Substitutions in a minibinder against a DUF695 domain-containing protein

The surface that the binder covers is made up mainly of the side of a helix and the strands next to it, with charged, polar and hydrophobic side chains close together. It belongs to a DUF695 domain-containing protein from Mycoplasmatota, and the sequence used here may be a single domain of that protein.

Target sequence: MDDLVFKKMRVKPGTPGVYLYAPKEYQEMVQNQDFVDFNSQMNPKFIHLFVESKKEYEIRIQEALSIMDDDARLWISYKKSNNKVKYDINRDSFFIFAKKDGLIPNANISLDEEWSCVGFKKSLE

Starting minibinder, 63 residues: MKISEFTREFYRAYDEAVKNGQDPEELLERFLKKLDPYDDDDEDHEAFRLRGKIYQALAEVQA

Predicted complex (target, then binder):
Amino acid sequence: MDDLVFKKMRVKPGTPGVYLYAPKEYQEMVQNQDFVDFNSQMNPKFIHLFVESKKEYEIRIQEALSIMDDDARLWISYKKSNNKVKYDINRDSFFIFAKKDGLIPNANISLDEEWSCVGFKKSLE
Amino acid sequence: MKISEFTREFYRAYDEAVKNGQDPEELLERFLKKLDPYDDDDEDHEAFRLRGKIYQALAEVQA
């Protein structure tokens, strides 16, 4: 996983952020980059949640929403299914989840061979 | 066809179907399938955003 993903996410360098339930590879990658300041004491404007299942989304999404200001960007990473491993969550799942949780899905990118990521803003209605 | 032209064509067809009192389910399914070749990771994610709108409209019709 390469820090060029933050360019795909259009993150301004120095953005205060937080990650939630991130894999160790992500945690190691972010130690050597200047896009997101994960050590900031400011309210996060970049929130990156990781889930491997619908159940994990349902449990973890409330934690992400509790810290998400109206102008913050939420990114949710999910595992890619293939011929050998099928996950019960995919890109299209988030169209349904987003409506329920007051989120507007507005970006979809690939992070690496294992992870895809959907970006959201908060619905103001 | 460019994604911006596709989006305009979709909304024109959808609005016409609603105006004529037609059930849009078949139209929504057709446009969702026609959208498959478009990349989600375009400059403004327009295809991804339109796919989401169509998915939500289908869920409402099929509920």

Every structure and every change in binding described here is a computational prediction, and none has been measured. Each round applies substitutions to the parent sequence, the best design up to that point. Substitutions are always in the binder, and target residues are identified as such.

Round 1 makes R49M, R51Q and Y55Q in helix 3, and computed binding goes down. Two positive charges and an aromatic ring give way to neutral, flexible side chains. Neither the starting design nor the variant is placed reliably on the target, so the drop cannot be traced to a contact.

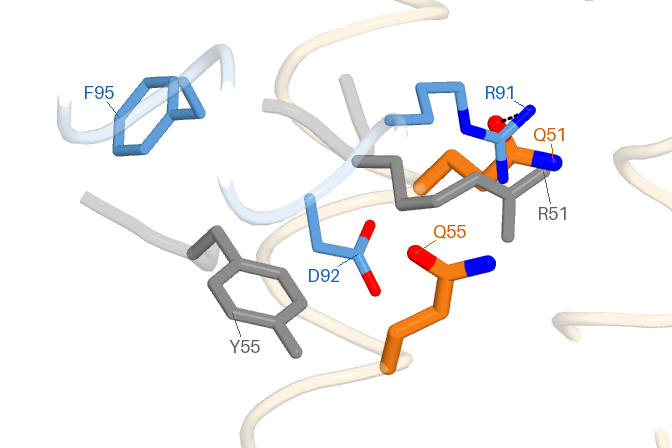
R51Q and Y55Q near target R91, D92 and F95, with old side chains in gray, new ones in orange and target residues in blue. Only one of the repeated predictions is pictured each time, with dashes for its possible hydrogen bonds; the text follows the consensus of the predictions, so the two can differ.

Round 2 pairs D40E with R51W, and computed binding falls. The first lengthens an acid in the loop before helix 3, and the second puts a bulky aromatic ring on the helix. The binder's position remains uncertain.

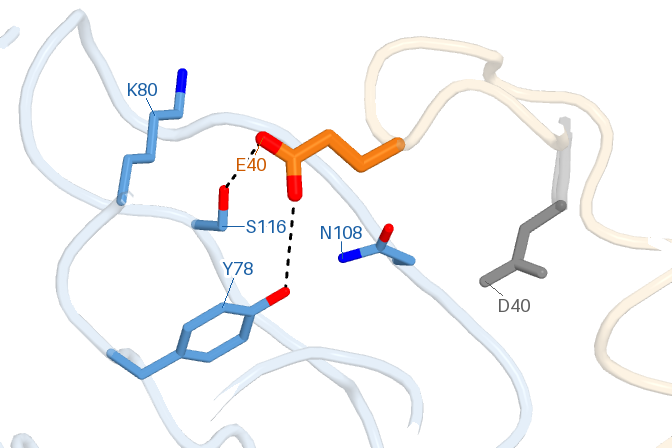
D40E with target Y78, K80, N108 and S116.

In round 3, F48H and R49K lower computed binding. Helix 3 trades a hydrophobic ring for a more polar one and keeps the neighboring positive charge, but there is no dependable interface against which to interpret this.

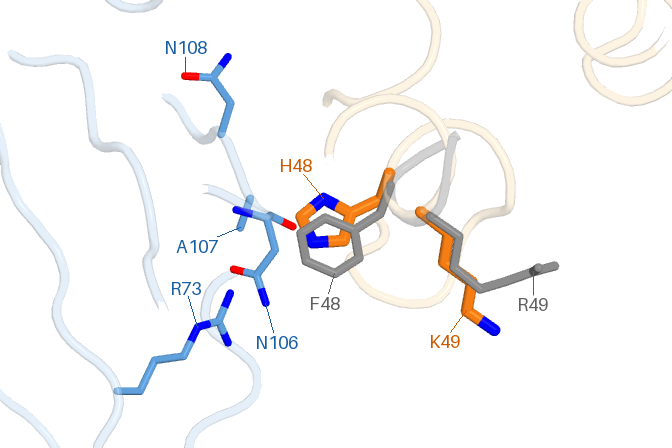
F48H and R49K with target R73, N106, A107 and N108.

With E43D and D44M in round 4, computed binding goes down. One loop acid is shortened and the next becomes hydrophobic, and the binder still has no well-defined placement.

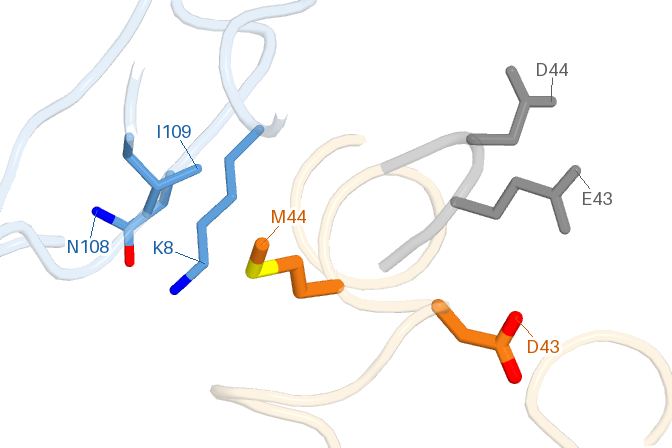
D44M and E43D beside target K8, N108 and I109.

Round 5 combines D44K, H45F and R49M, and computed binding declines. The substitutions reverse a loop charge and add hydrophobic side chains to the loop and helix 3. The modelled complex is too uncertain to show which matters.

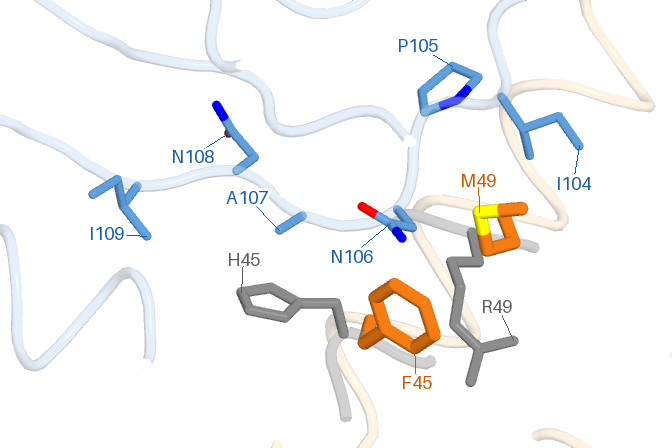
H45F and R49M with the target segment from I104 to I109.

Round 6 introduces E43Y and Y55R, which reduce computed binding. The loop loses an acid and helix 3 exchanges a ring for a positive charge, again without reliable contacts to explain the result. The starting design remains the parent sequence.

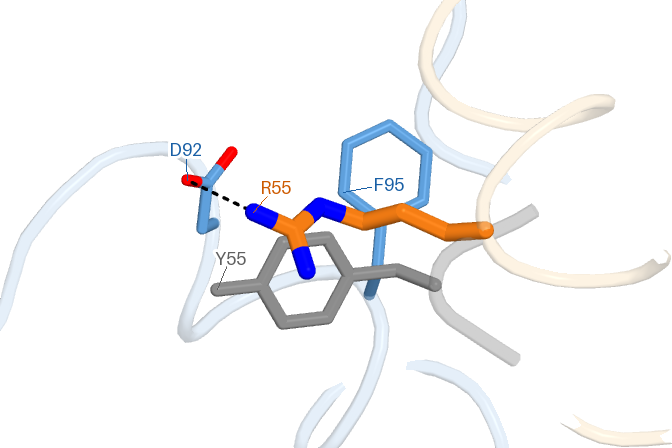
Y55R near target D92 and F95.

Round 7 makes E16R and D41E, and computed binding goes up. The binder now takes a defined position. In its loop, E41 lies against target strand residues N108, I109 and S110 and forms a hydrogen bond with target S116. Glutamate is one methylene longer than aspartate, which may let the acid reach this strand. R16, in helix 1, has no persistent contact with the target, although an indirect contribution cannot be excluded. Both substitutions enter the parent sequence.

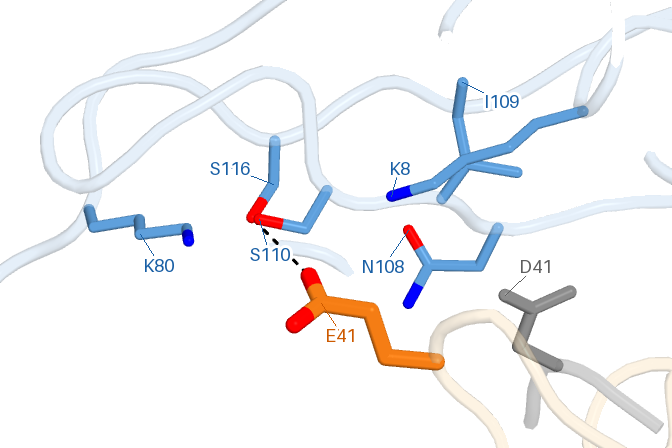
D41E with target K8, K80, N108, I109, S110 and S116.

In round 8, E41Q, H45Y and G52I send computed binding sharply down, and the defined placement is lost. In the parent sequence, E41 lies along the target strand, H45 in the loop rests on target A107, and G52 in helix 3 just grazes target F95. The missing negative charge could be responsible, as could crowding by tyrosine or the branched isoleucine. None of the three is kept.

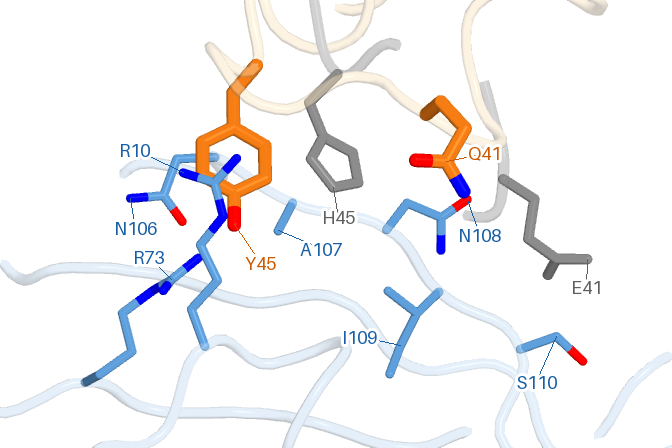
H45Y and E41Q with target R10, R73 and N106 to S110.

Round 9 tests D40T, D42L and Y55F, and computed binding goes down. In the parent's loop, D40 forms a salt bridge with target R91, while D42 forms one with target K8 and hydrogen bonds to the backbone of target N108 and S110. Y55, on helix 3, covers target D92, F95 and I96. The variant cannot be positioned with confidence and is set aside. Removing acids that face basic residues is a plausible cause, though the tyrosine hydroxyl is lost at the same time.

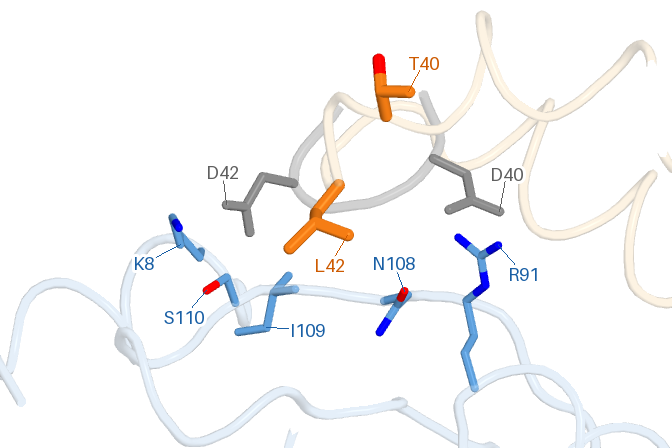
D42L and D40T with target K8, R91, N108, I109 and S110.

With G52A and A59I in round 10, computed binding rises. Both helix 3 positions previously only brushed the target helix. Now A52 sits against target F95 and I59 against target I96. The added nonpolar bulk probably fills gaps beside these hydrophobic residues, and alanine also favors a helix more than glycine does. The round does not separate the two effects, and both substitutions are carried forward.

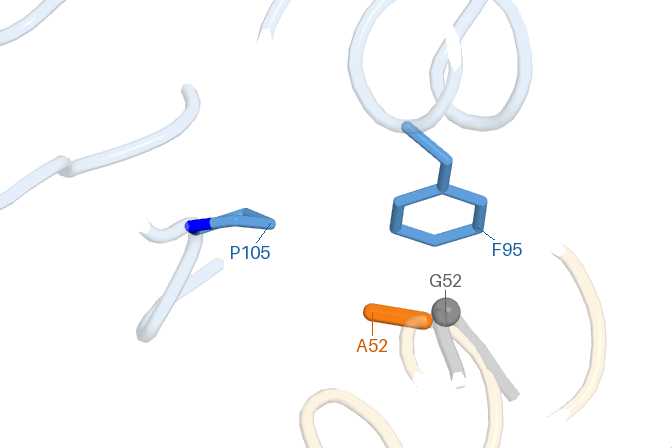
G52A beside target F95 and P105.

Round 11 brings F48N, R51I and E60Q into helix 3, and computed binding drops steeply. In the parent sequence, F48 nestles between the target's helix and strands, touching target R91, F95, P105 to N108 and V118. R51 leans on target R91 and F95 despite the like charge of the two arginines, and E60 makes a salt bridge with target K99. A small, polar asparagine is unlikely to replace the phenyl ring's packing, and glutamine cannot keep the ion pair. Any of the three changes may contribute, and the variant, which has no reliable placement, is discarded.

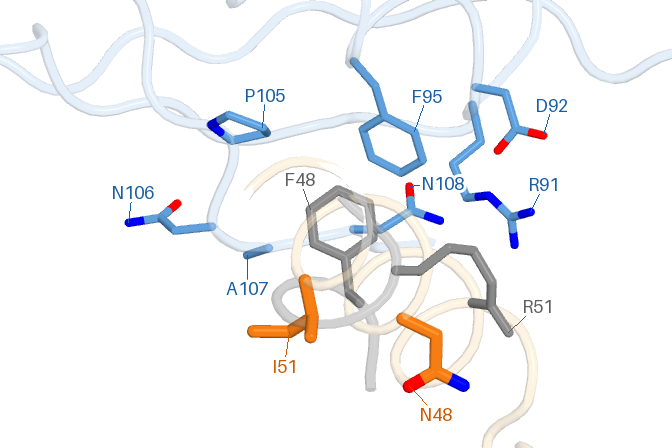
F48N and R51I with target R91, D92, F95 and P105 to N108.

Round 12 combines K34A, D42S and E60D, and computed binding goes up by a large margin. Position 34, in helix 2, has no lasting target contact before or after. D60 keeps the salt bridge with target K99 using a shorter side chain. S42 gives up the contacts of D42, and the loop rearranges. E41 takes over the salt bridge with target K8, losing its packing against target N108 and S110 and its hydrogen bond to target S116, while D40 now touches target N108 and hydrogen bonds to it. Thinning a crowded run of acids may let the remaining ones pair better, but no substitution is tested alone. All three join the parent sequence.

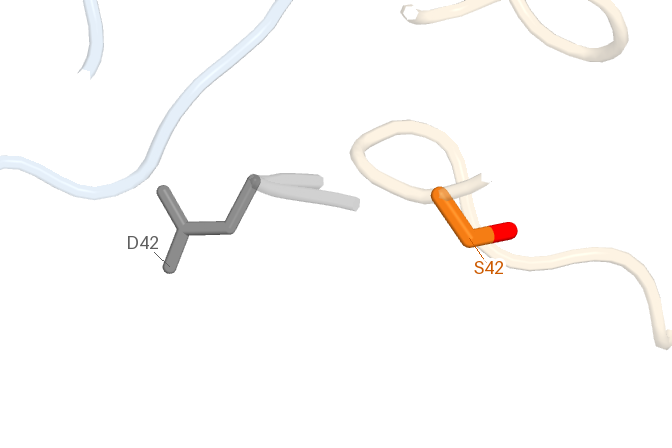
D42S, with no target residue near enough to be drawn.

In round 13, R51Q and Q56L cause a large fall in computed binding, and the binder's position becomes uncertain. In the parent's helix 3, R51 lies on target R91 and F95, and Q56 touches target F95 and K99 and hydrogen bonds to the backbone of the former. Leucine cannot form that bond, and glutamine may cover less surface than arginine. Any relief of repulsion from target R91 appears insufficient to compensate, and the parent sequence stands.

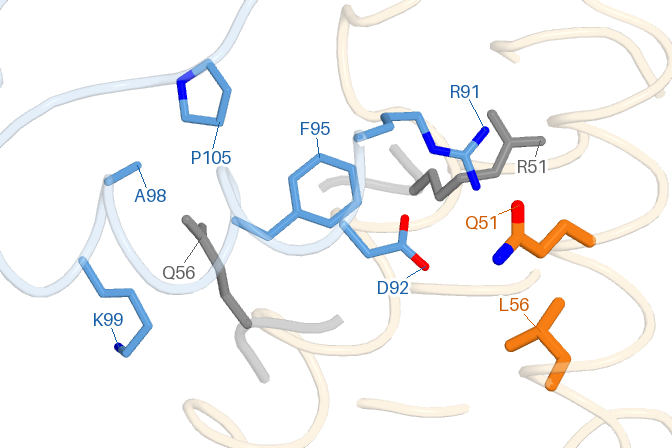
R51Q and Q56L with target R91, D92, F95, A98, K99 and P105.

Round 14 pairs E41K with F48W, and computed binding goes far down, leaving no dependable model of the interface. Lysine puts a positive charge where E41 paired with target K8, and tryptophan may be too large for the space F48 fills between target F95 and the strands. Either could account for the loss, and neither is retained.

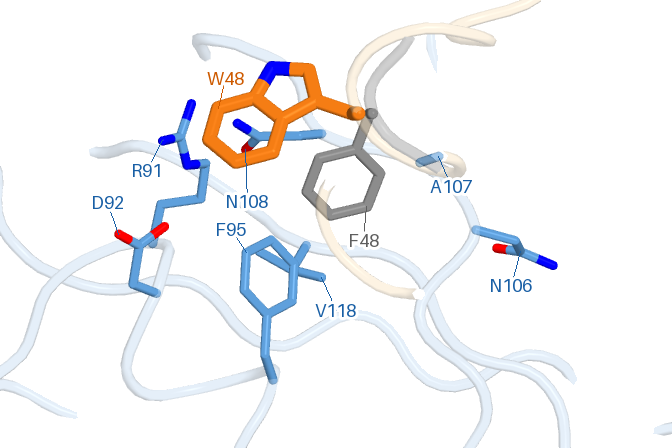
F48W with target R91, D92, F95, N106 to N108 and V118.

Round 15 makes E43D, H45G and Q56S, and computed binding is essentially unchanged. Loop position 43 has no stable target contact with either acid. Glycine gives up the packing of H45 against target A107 and N108 and its hydrogen bond to the latter's backbone. S56 replaces the contacts of Q56 with a hydrogen bond to target K99. Elsewhere, A52 gains contact with target P105 and Y55 loses contact with target I96. The gains and losses may offset one another, and the parent sequence is kept.

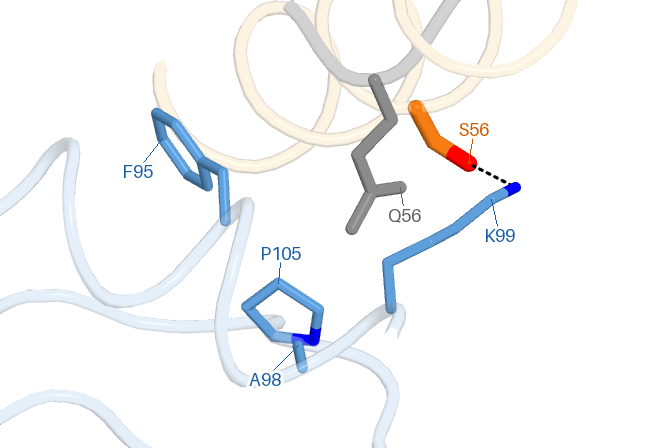
Q56S near target F95, A98, K99 and P105.

With H45R, F48V and R51K in round 16, computed binding decreases greatly, and the binder is no longer placed with confidence. All three original residues touch the target, H45 on the strand, R51 on the helix and F48 between the two. Because round 15 tolerates the loss of H45 and lysine preserves the charge at position 51, the smaller valine is a likely cause, although arginine at 45 or lysine at 51 may also fit poorly. The variant is not carried forward.

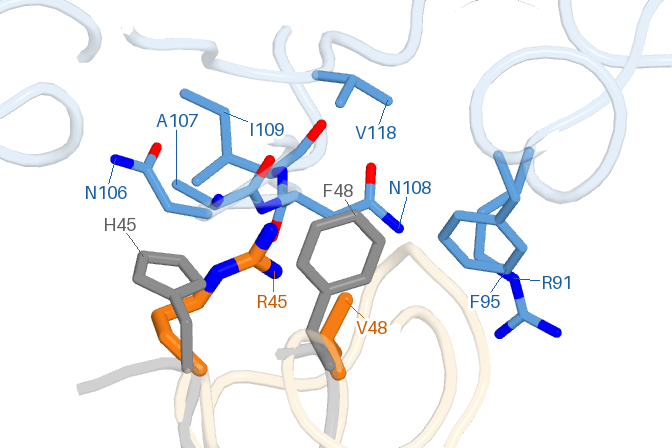
F48V and H45R with target R91, F95, N106 to I109 and V118.

Round 17 introduces H45Q and Q56S, and computed binding goes down. Q45 still touches target A107 and hydrogen bonds to the backbone of target N108, but no longer packs against that residue. S56 again bonds to target K99, and R49 gains a hydrogen bond to the backbone of target N106. These contacts do not explain why the variant loses ground when that of round 15, also carrying Q56S, does not. The parent sequence is unchanged.

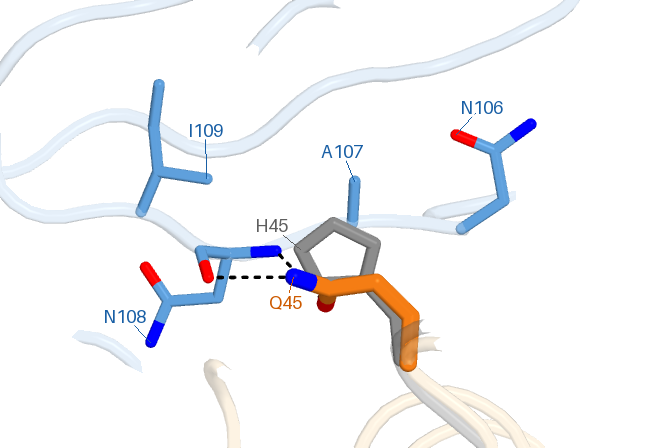
H45Q beside target N106, A107, N108 and I109.

The best design overall comes from round 12. It carries E16R, K34A, D41E, D42S, G52A, A59I and E60D, has a confidently predicted interface, and shows much higher computed binding than the starting design.

Final sequence: MKISEFTREFYRAYDRAVKNGQDPEELLERFLKALDPYDDESEDHEAFRLRAKIYQALIDVQA

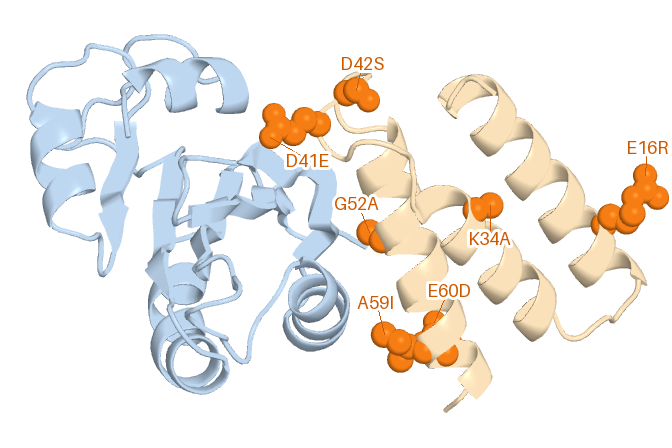
The whole final complex, with the target in pale blue, the binder in pale orange and side chains that differ from the start as orange spheres.

The predictions favor a binder that lays one helix across target F95. Phenylalanine at position 48 fills the space between the target's helix and strands, alanine at 52 fits against target F95, and tyrosine at 55 extends the cover to target D92 and I96. Around them, R49 rests on target N106, R51 on target R91 and F95, and Q56 hydrogen bonds to the target helix backbone. Isoleucine at 59 accompanies a gain but is not among the final contacts, so its role is less certain.

At the edges, the predictions favor acids that face the target's basic residues: D40 with target R91, E41 with target K8, D44 with target R10 and D60 with target K99. Position 42 need not be acidic when E41 supplies the salt bridge. H45 links the loop to the target strand, although glycine there is tolerated in one combination that also has serine at 56.

The changes to avoid are inferred from combined substitutions, so none is proven alone. Computed binding goes down in every variant that replaces F48, whether with a smaller, larger or more polar residue, and in every variant that alters R49, R51 or Y55. The predictions likewise disfavor designs that remove the negative charge at 40, 41, 44 or 60, put a bulky branched side chain at 52, or place leucine at 56 in place of a hydrogen-bonding residue.